Designing a minibinder against the toxin RelE from Mucilaginibacter

This site on the addiction module toxin RelE poses a mixed chemical problem. A binder has to cover greasy side chains on a strand and neighbouring helices while accommodating the polar backbone and charged residues among them. Burying a polar group costs it its water, so it usually needs a new partner.

Target sequence: MIYNFSISPKAIKEIQESGDWYEEKQIGLGYRFETQVAAKIESVRSNPFHYPLKGKYREANLPDFPFLILYEIDEVYKAITIASVFHTSRHPNKK

Starting binder, 86 residues: SEEELKKIFDALIDVLKESNLFTEENLEELKKEFEKLSIEEKKKYTRTVYNIGMALIDMVIAKEAAQNGGGKKLKKKAKALKKLFQ

The predicted pose of the binder on its target:
């Protein structure tokens, strides 16, 4: 079963803002960040139940950037909704 | 120009639609947000949607080529869109 996905404009803007920040630090680093975001989204789309459920959202981490992708699964429509992409230091449950 | 940017964004949305990866509701949502943004915000937004969307499409094309050779039309459209983004 192939899941379609939805990415909120909020999440797009969060990716944009973080990517711009990394690109200002080093040319190409923002692109690497966005590429890892896309790769993780595809991982979520391919195996949506793999990542842990934390409250109403599931969390998938980026391998080389301290960011989390929050998503939820819509079983009725077989769709993944990417709700947010943000830095782990700003996560309410971060230890 | 803003007119040129709108054409590029619309072309991007058409490619994302052809991919069948995105829900129709999501594509409309992204289009509505684009219209609200200033020209500078539209540029950044379009770049980010492009980077995420095309990376996903490239990965899907690679997976489907391994299975059944699908996605030839999508591949052509993606290639043409990449020329618009330089």
């Amino acid at each position: 079963m192939i899941y379609n996905f939805s990415i909120s404009p909020k999440a797009i803007k969060e990716i944009q803002e973080s990517g711009d920040w990394y690109e200002e630090k080093q040319i190409g680093l923002g692109y690497r960040f966005e590429t890892q975001v896309a790769a993780k989204i595809e991982s979520v789309r391919s195996n949506p139940f793999h990542y842990p459920l934390k409250g109403k959202y599931r969390e998938a981490n980026l391998p080389d950037f301290p960011f989390l992708i929050l998503y939820e699964i819509d079983e009725v429509y077989k769709a993944i909704t990417i709700a947010s992409v943000f830095h782990t230091s700003r996560h309410p449950n971060k230890k | 120009s803003e007119e040129e940017l709108k054409k590029i964004f619309d072309a991007l949305i058409d490619v994302l639609k052809e991919s069948n990866l995105f829900t129709e509701e999501n594509l409309e949502e992204l289009k509505k947000e684009f219209e609200k943004l200033s020209i500078e915000e539209k540029k950044k937004y379009t770049r980010t949607v492009y980077n995420i969307g095309m990376a996903l499409i490239d990965m899907v094309i690679a997976k489907e080529a391994a299975q059944n050779g699908g996605g030839k039309k999508l591949k052509k459209k993606a290639k043409a869109l990449k020329k618009l983004f330089q």

No affinity was measured, and all the structures and outcomes here are computed predictions.

The first candidate changed E to D at position 41, in the binder's third helix, which from what the model said likely had little effect on binding. E41 had only grazed the target's Q16, and the shorter aspartate made no lasting contact, so there was probably little to lose. The starting binder remained the best design so far.

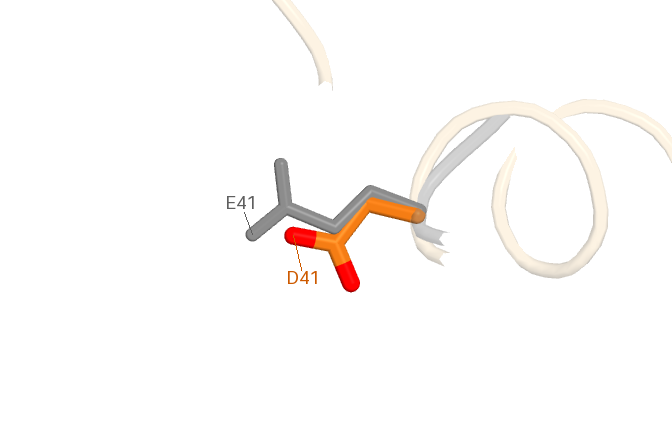
E to D at position 41, with the old side chain gray and the new one orange; target residues, blue in close-ups, are too distant to appear here. Throughout, dashed lines are the polar contacts of just the one model drawn; the text goes by what most predictions agree on, which may be fewer bonds.

Carrying E to Y at position 33 and E to Q at position 41, the binder formed a predicted interaction that roughly matched that of the best design so far. In the second helix, Y33 lay against the target's P9 and K13 as glutamate had, but gave up the salt bridge to K13. Q41 only brushed K13. That salt bridge seemed dispensable, and neither change was kept.

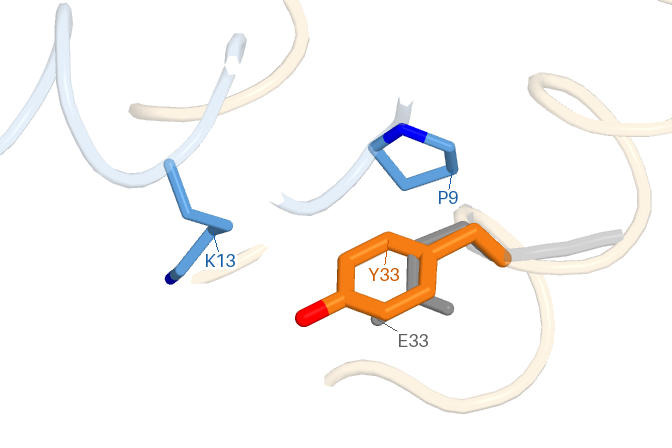
E to Y at position 33, beside the target's P9 and K13.

L to S at position 21, I to V at position 52 and K to R at position 63 yielded a binder predicted to grip more firmly than the best design so far. In the loop, S21 kept the backbone hydrogen bond to the target's F5 and replaced leucine's nonpolar contact with R45 by a hydrogen bond. In the third helix, the smaller V52 still met the target's A38 but withdrew from I15 and V37. R63 kept the salt bridge to E42, lost a hydrogen bond to S46 and reached I2, despite lying near the target's like-charged R45. No change could be credited alone, and all three were carried forward.

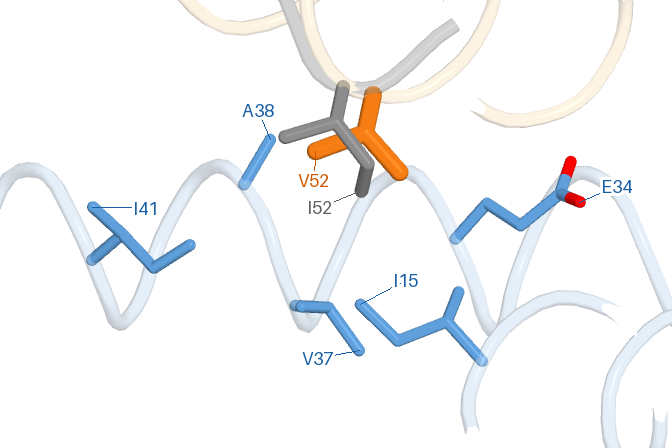
I to V at position 52, with the target's I15, E34, V37, A38 and I41.

From what the model said, N to F at position 51 with R to K at position 63 likely diminished binding. The third-helix N51 had touched the target's Y31 and hydrogen-bonded to E34. Phenylalanine additionally reached T35 but could not supply that bond, while K63 lost the salt bridge to E42. Either missing polar partner might explain the result, and the pair was dropped.

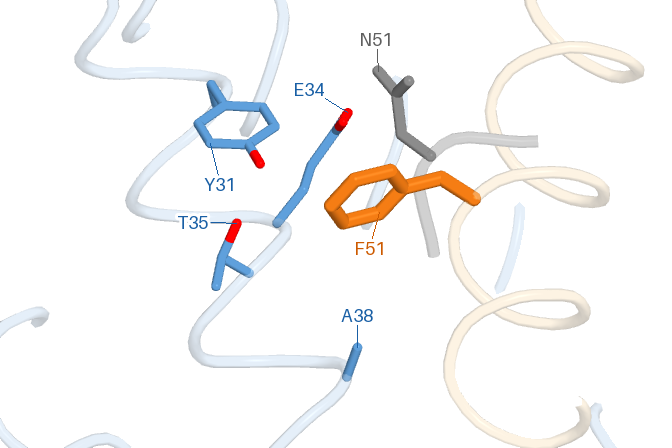
N to F at position 51, with the target's Y31, E34, T35 and A38.

With T to E at position 23 and I to V at position 57, the binder's computed interaction was stronger than that of the best design so far. The loop residue E23 preserved threonine's backbone hydrogen bond to the target's F5 and also settled against N4, F5 and A79. Position 57, in the third helix, had no persistent target contact before or after. The longer side chain at position 23 was the more visible explanation, though it was not tested alone. Both changes were kept.

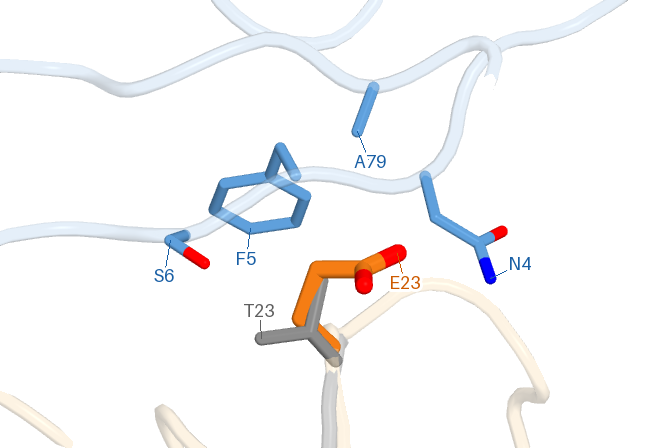
T to E at position 23, with the target's N4, F5, S6 and A79.

M to F at position 59 gave a binder expected to grip less firmly than the best design so far. Methionine had stretched from the third helix across the target's A38, A39 and E42. The ring lost A38, as did the binder's V52, suggesting that a flexible chain fitted this surface better. M59 stayed.

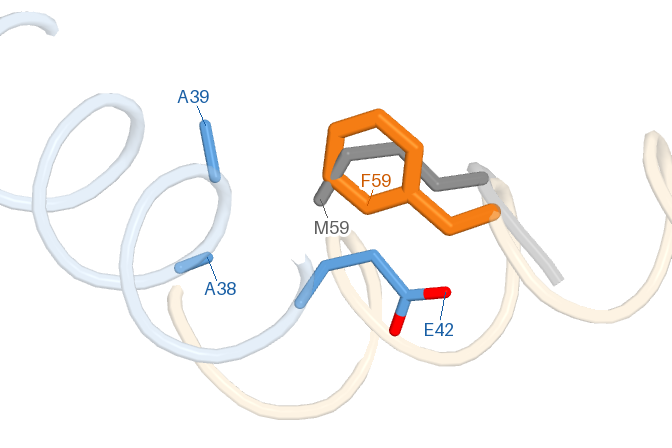
M to F at position 59, against the target's A38, A39 and E42.

The model indicated that Y to F at position 45 likely left binding about the same. Both third-helix rings rested on the target's I12, and the hydrogen bond to Q16 survived because it involved backbone. The hydroxyl apparently added little, and the change was not adopted.

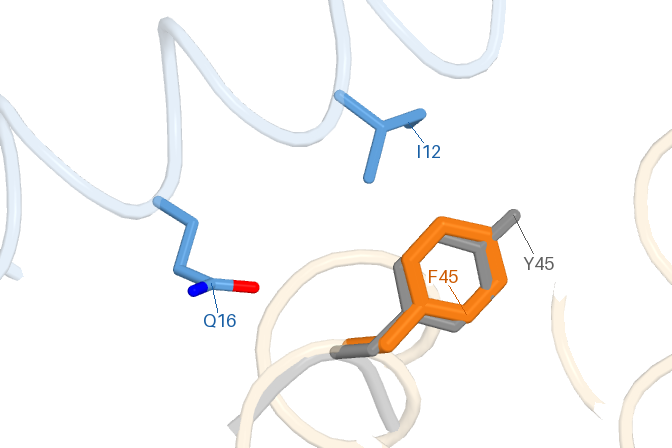
Y to F at position 45, near the target's I12 and Q16.

Carrying E to S at position 29, N to L at position 51 and R to Y at position 63, the binder had a far weaker predicted interaction than the best design so far. S29, in the second helix, still touched the target's P9. L51 lost both Y31 and the hydrogen bond to E34, and Y63 let go of the target, forfeiting the E42 salt bridge. These polar losses were plausible causes but could not be separated. All three changes were discarded.

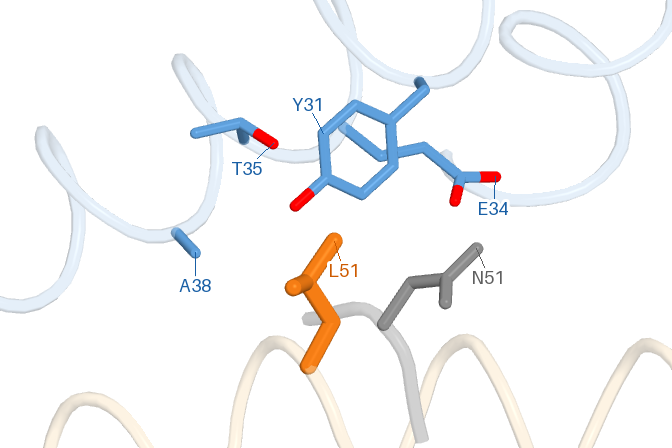
N to L at position 51, with the target's Y31, E34, T35 and A38.

N to I at position 26 produced a binder modelled to grip far less firmly than the best design so far. From the second helix, asparagine had touched the target's S6 and hydrogen-bonded to the backbone of I7. Isoleucine could offer I7 only nonpolar contact, and the binder's E23 and E29 lost contacts too. The amide seemed to position this whole stretch, and it was retained.

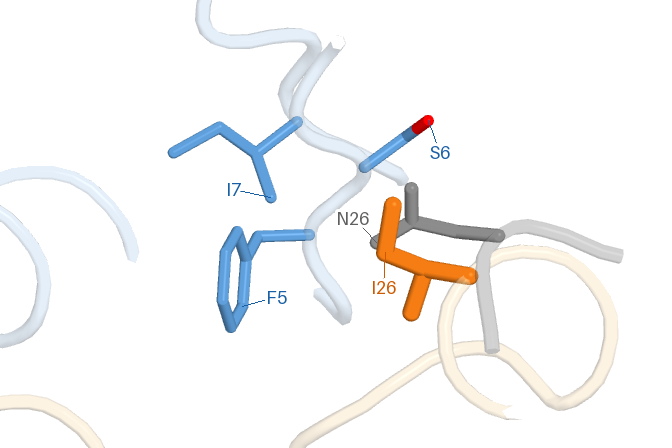
N to I at position 26, beside the target's F5, S6 and I7.

According to the model, T to L at position 48 likely reduced binding. Threonine, in the third helix, had met the target's I15 and Q16, and leucine added I12 and E34. However, the binder's Y45 lost its hydrogen bond to Q16. The extra bulk may have shifted the helix, and T48 stayed.

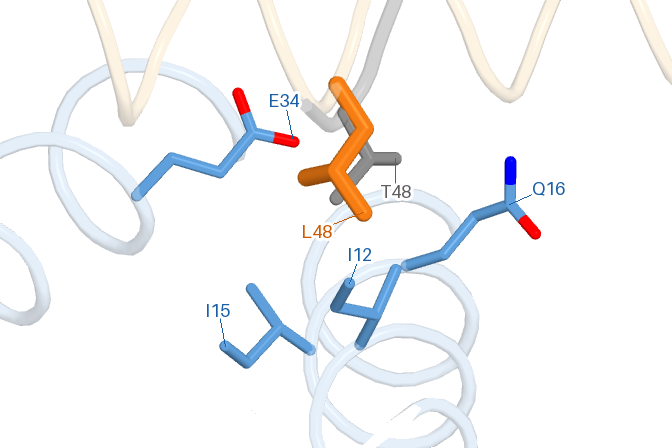
T to L at position 48, among the target's I12, I15, Q16 and E34.

With E to T at position 23, K to R at position 44 and L to S at position 56, the computed interaction was much weaker than that of the best design so far. T23 retained only its backbone bond. In the third helix, R44 traded contact with the target's Q16 for a salt bridge to D20, while S56 abandoned leucine's contacts with F5 and I41. Lost nonpolar coverage probably outweighed the new charge pair, and none of the changes was kept.

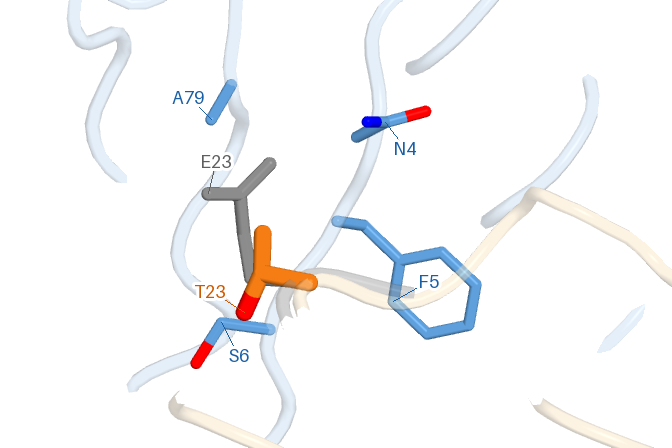
E to T at position 23, with the target's N4, F5, S6 and A79.

I to K at position 8 yielded a binder predicted to hold the target more firmly than the best design so far. Neither residue at this first-helix position made a lasting target contact, so the contacts did not explain the gain. K8 was carried forward.

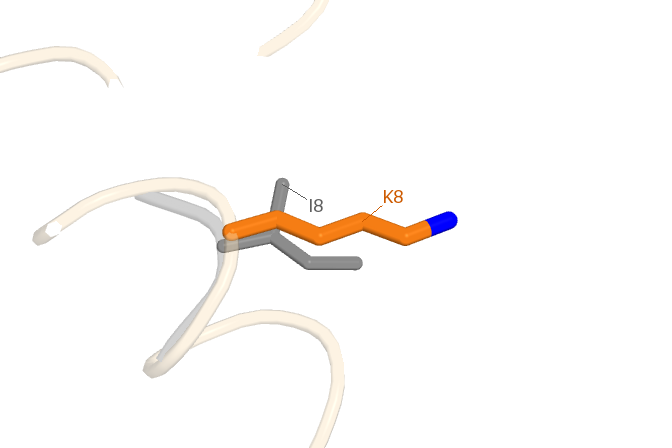
I to K at position 8, with no target residue close enough to be drawn.

From what the model said, N to D at position 26, E to G at position 29 and A to P at position 55 likely diminished binding greatly. D26 hydrogen-bonded to the target's S6 but no longer to the I7 backbone, and G29 scarcely reached P9. P55 pressed on A38, which alanine had only grazed. The binder's E23 also lost its backbone bond to F5. Glycine and proline tend to destabilize helices, so any of the three might have contributed. All were dropped.

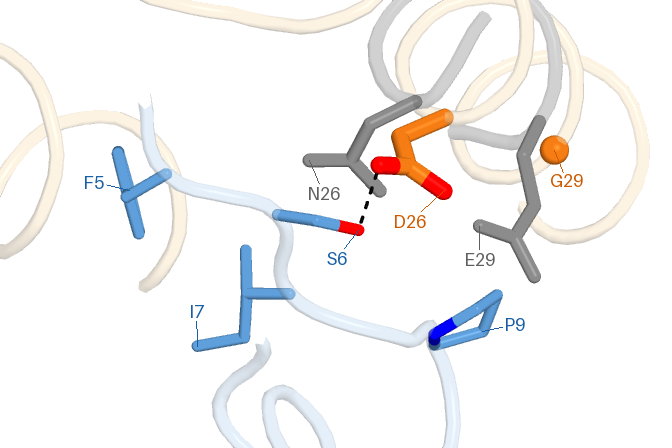
N to D at position 26 and E to G at position 29, with the target's F5, S6, I7 and P9.

Carrying E to D at position 29 and T to I at position 48, the binder had a predicted interaction far weaker than that of the best design so far. The shorter D29 fell away from the target's P9. I48, like leucine, added I12 and E34 while the binder's Y45 lost its bond to Q16, again suggesting crowding. Neither change was adopted.

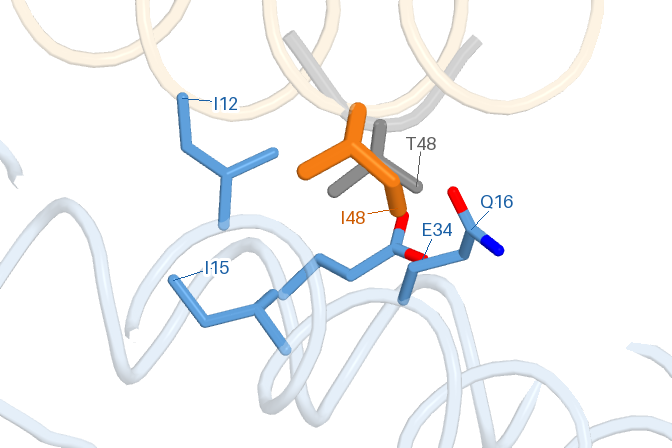
T to I at position 48, among the target's I12, I15, Q16 and E34.

N to Y at position 26, K to S at position 44 and M to H at position 59 gave a binder expected to grip much less firmly than the best design so far. Y26 covered the target's S6 and I7 but, like isoleucine and aspartate, lacked the bond to the I7 backbone. H59 lost A38 and A39. New hydrogen bonds from S44 to Q16 and D20 apparently could not compensate, and the set was discarded.

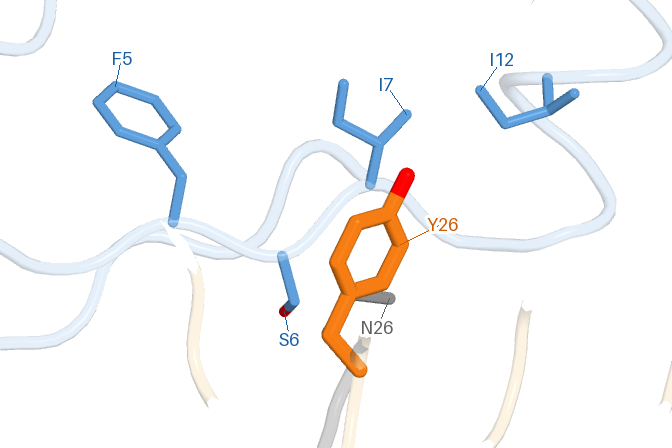
N to Y at position 26, with the target's F5, S6, I7 and I12.

The model indicated that E to Y at position 23 with N to H at position 51 likely weakened binding greatly. Y23 kept its backbone bond but met the target's Y77 in place of N4 and A79. H51 preserved the hydrogen bond to E34, so that bond alone could not secure the interface, and the binder's V52 lost E34 and A38. Neither change was kept.

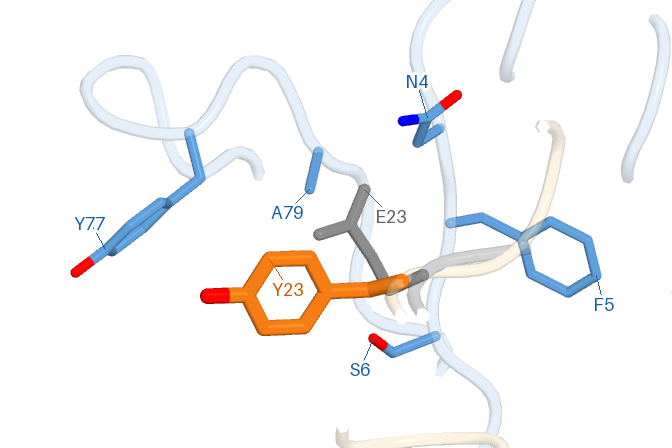
E to Y at position 23, with the target's N4, F5, S6, Y77 and A79.

The best design overall carried K8, S21, E23, V52, V57 and R63. It was predicted to bind far better than the start, with a confidently modelled interface.

Final binder: SEEELKKKFDALIDVLKESNSFEEENLEELKKEFEKLSIEEKKKYTRTVYNVGMALVDMVIAREAAQNGGGKKLKKKAKALKKLFQ

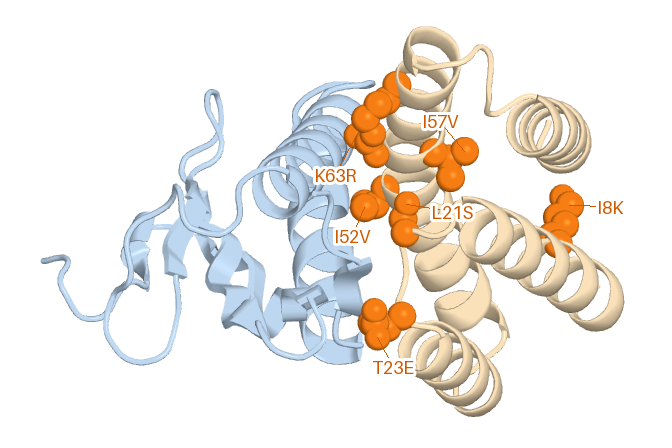
The final complex, with the target pale blue, the binder pale orange and side chains that differ from the start as orange spheres.

The predictions favor a binder that pairs with the target's strand, through backbone bonds from positions 21 and 23 to F5 and an asparagine at position 26 bonding to I7. Along the target's helices, they favor an aromatic ring at binder position 45 over I12, a compact threonine at 48, modest aliphatic side chains at 52 and 56, and flexible methionine at 59. On evidence from combined changes, they also favor serine at 21 facing R45, glutamate at 23 and 29, asparagine at 51 facing E34, and arginine at 63 facing E42. Lysine at position 8 was favored for no evident interface reason, while positions 33 and 41 appeared tolerant.

The predictions argue against replacing the binder's N26, enlarging position 48, placing a ring at 59 or exchanging polar partners for hydrophobic bulk. Touching more of this target did not by itself improve predicted binding.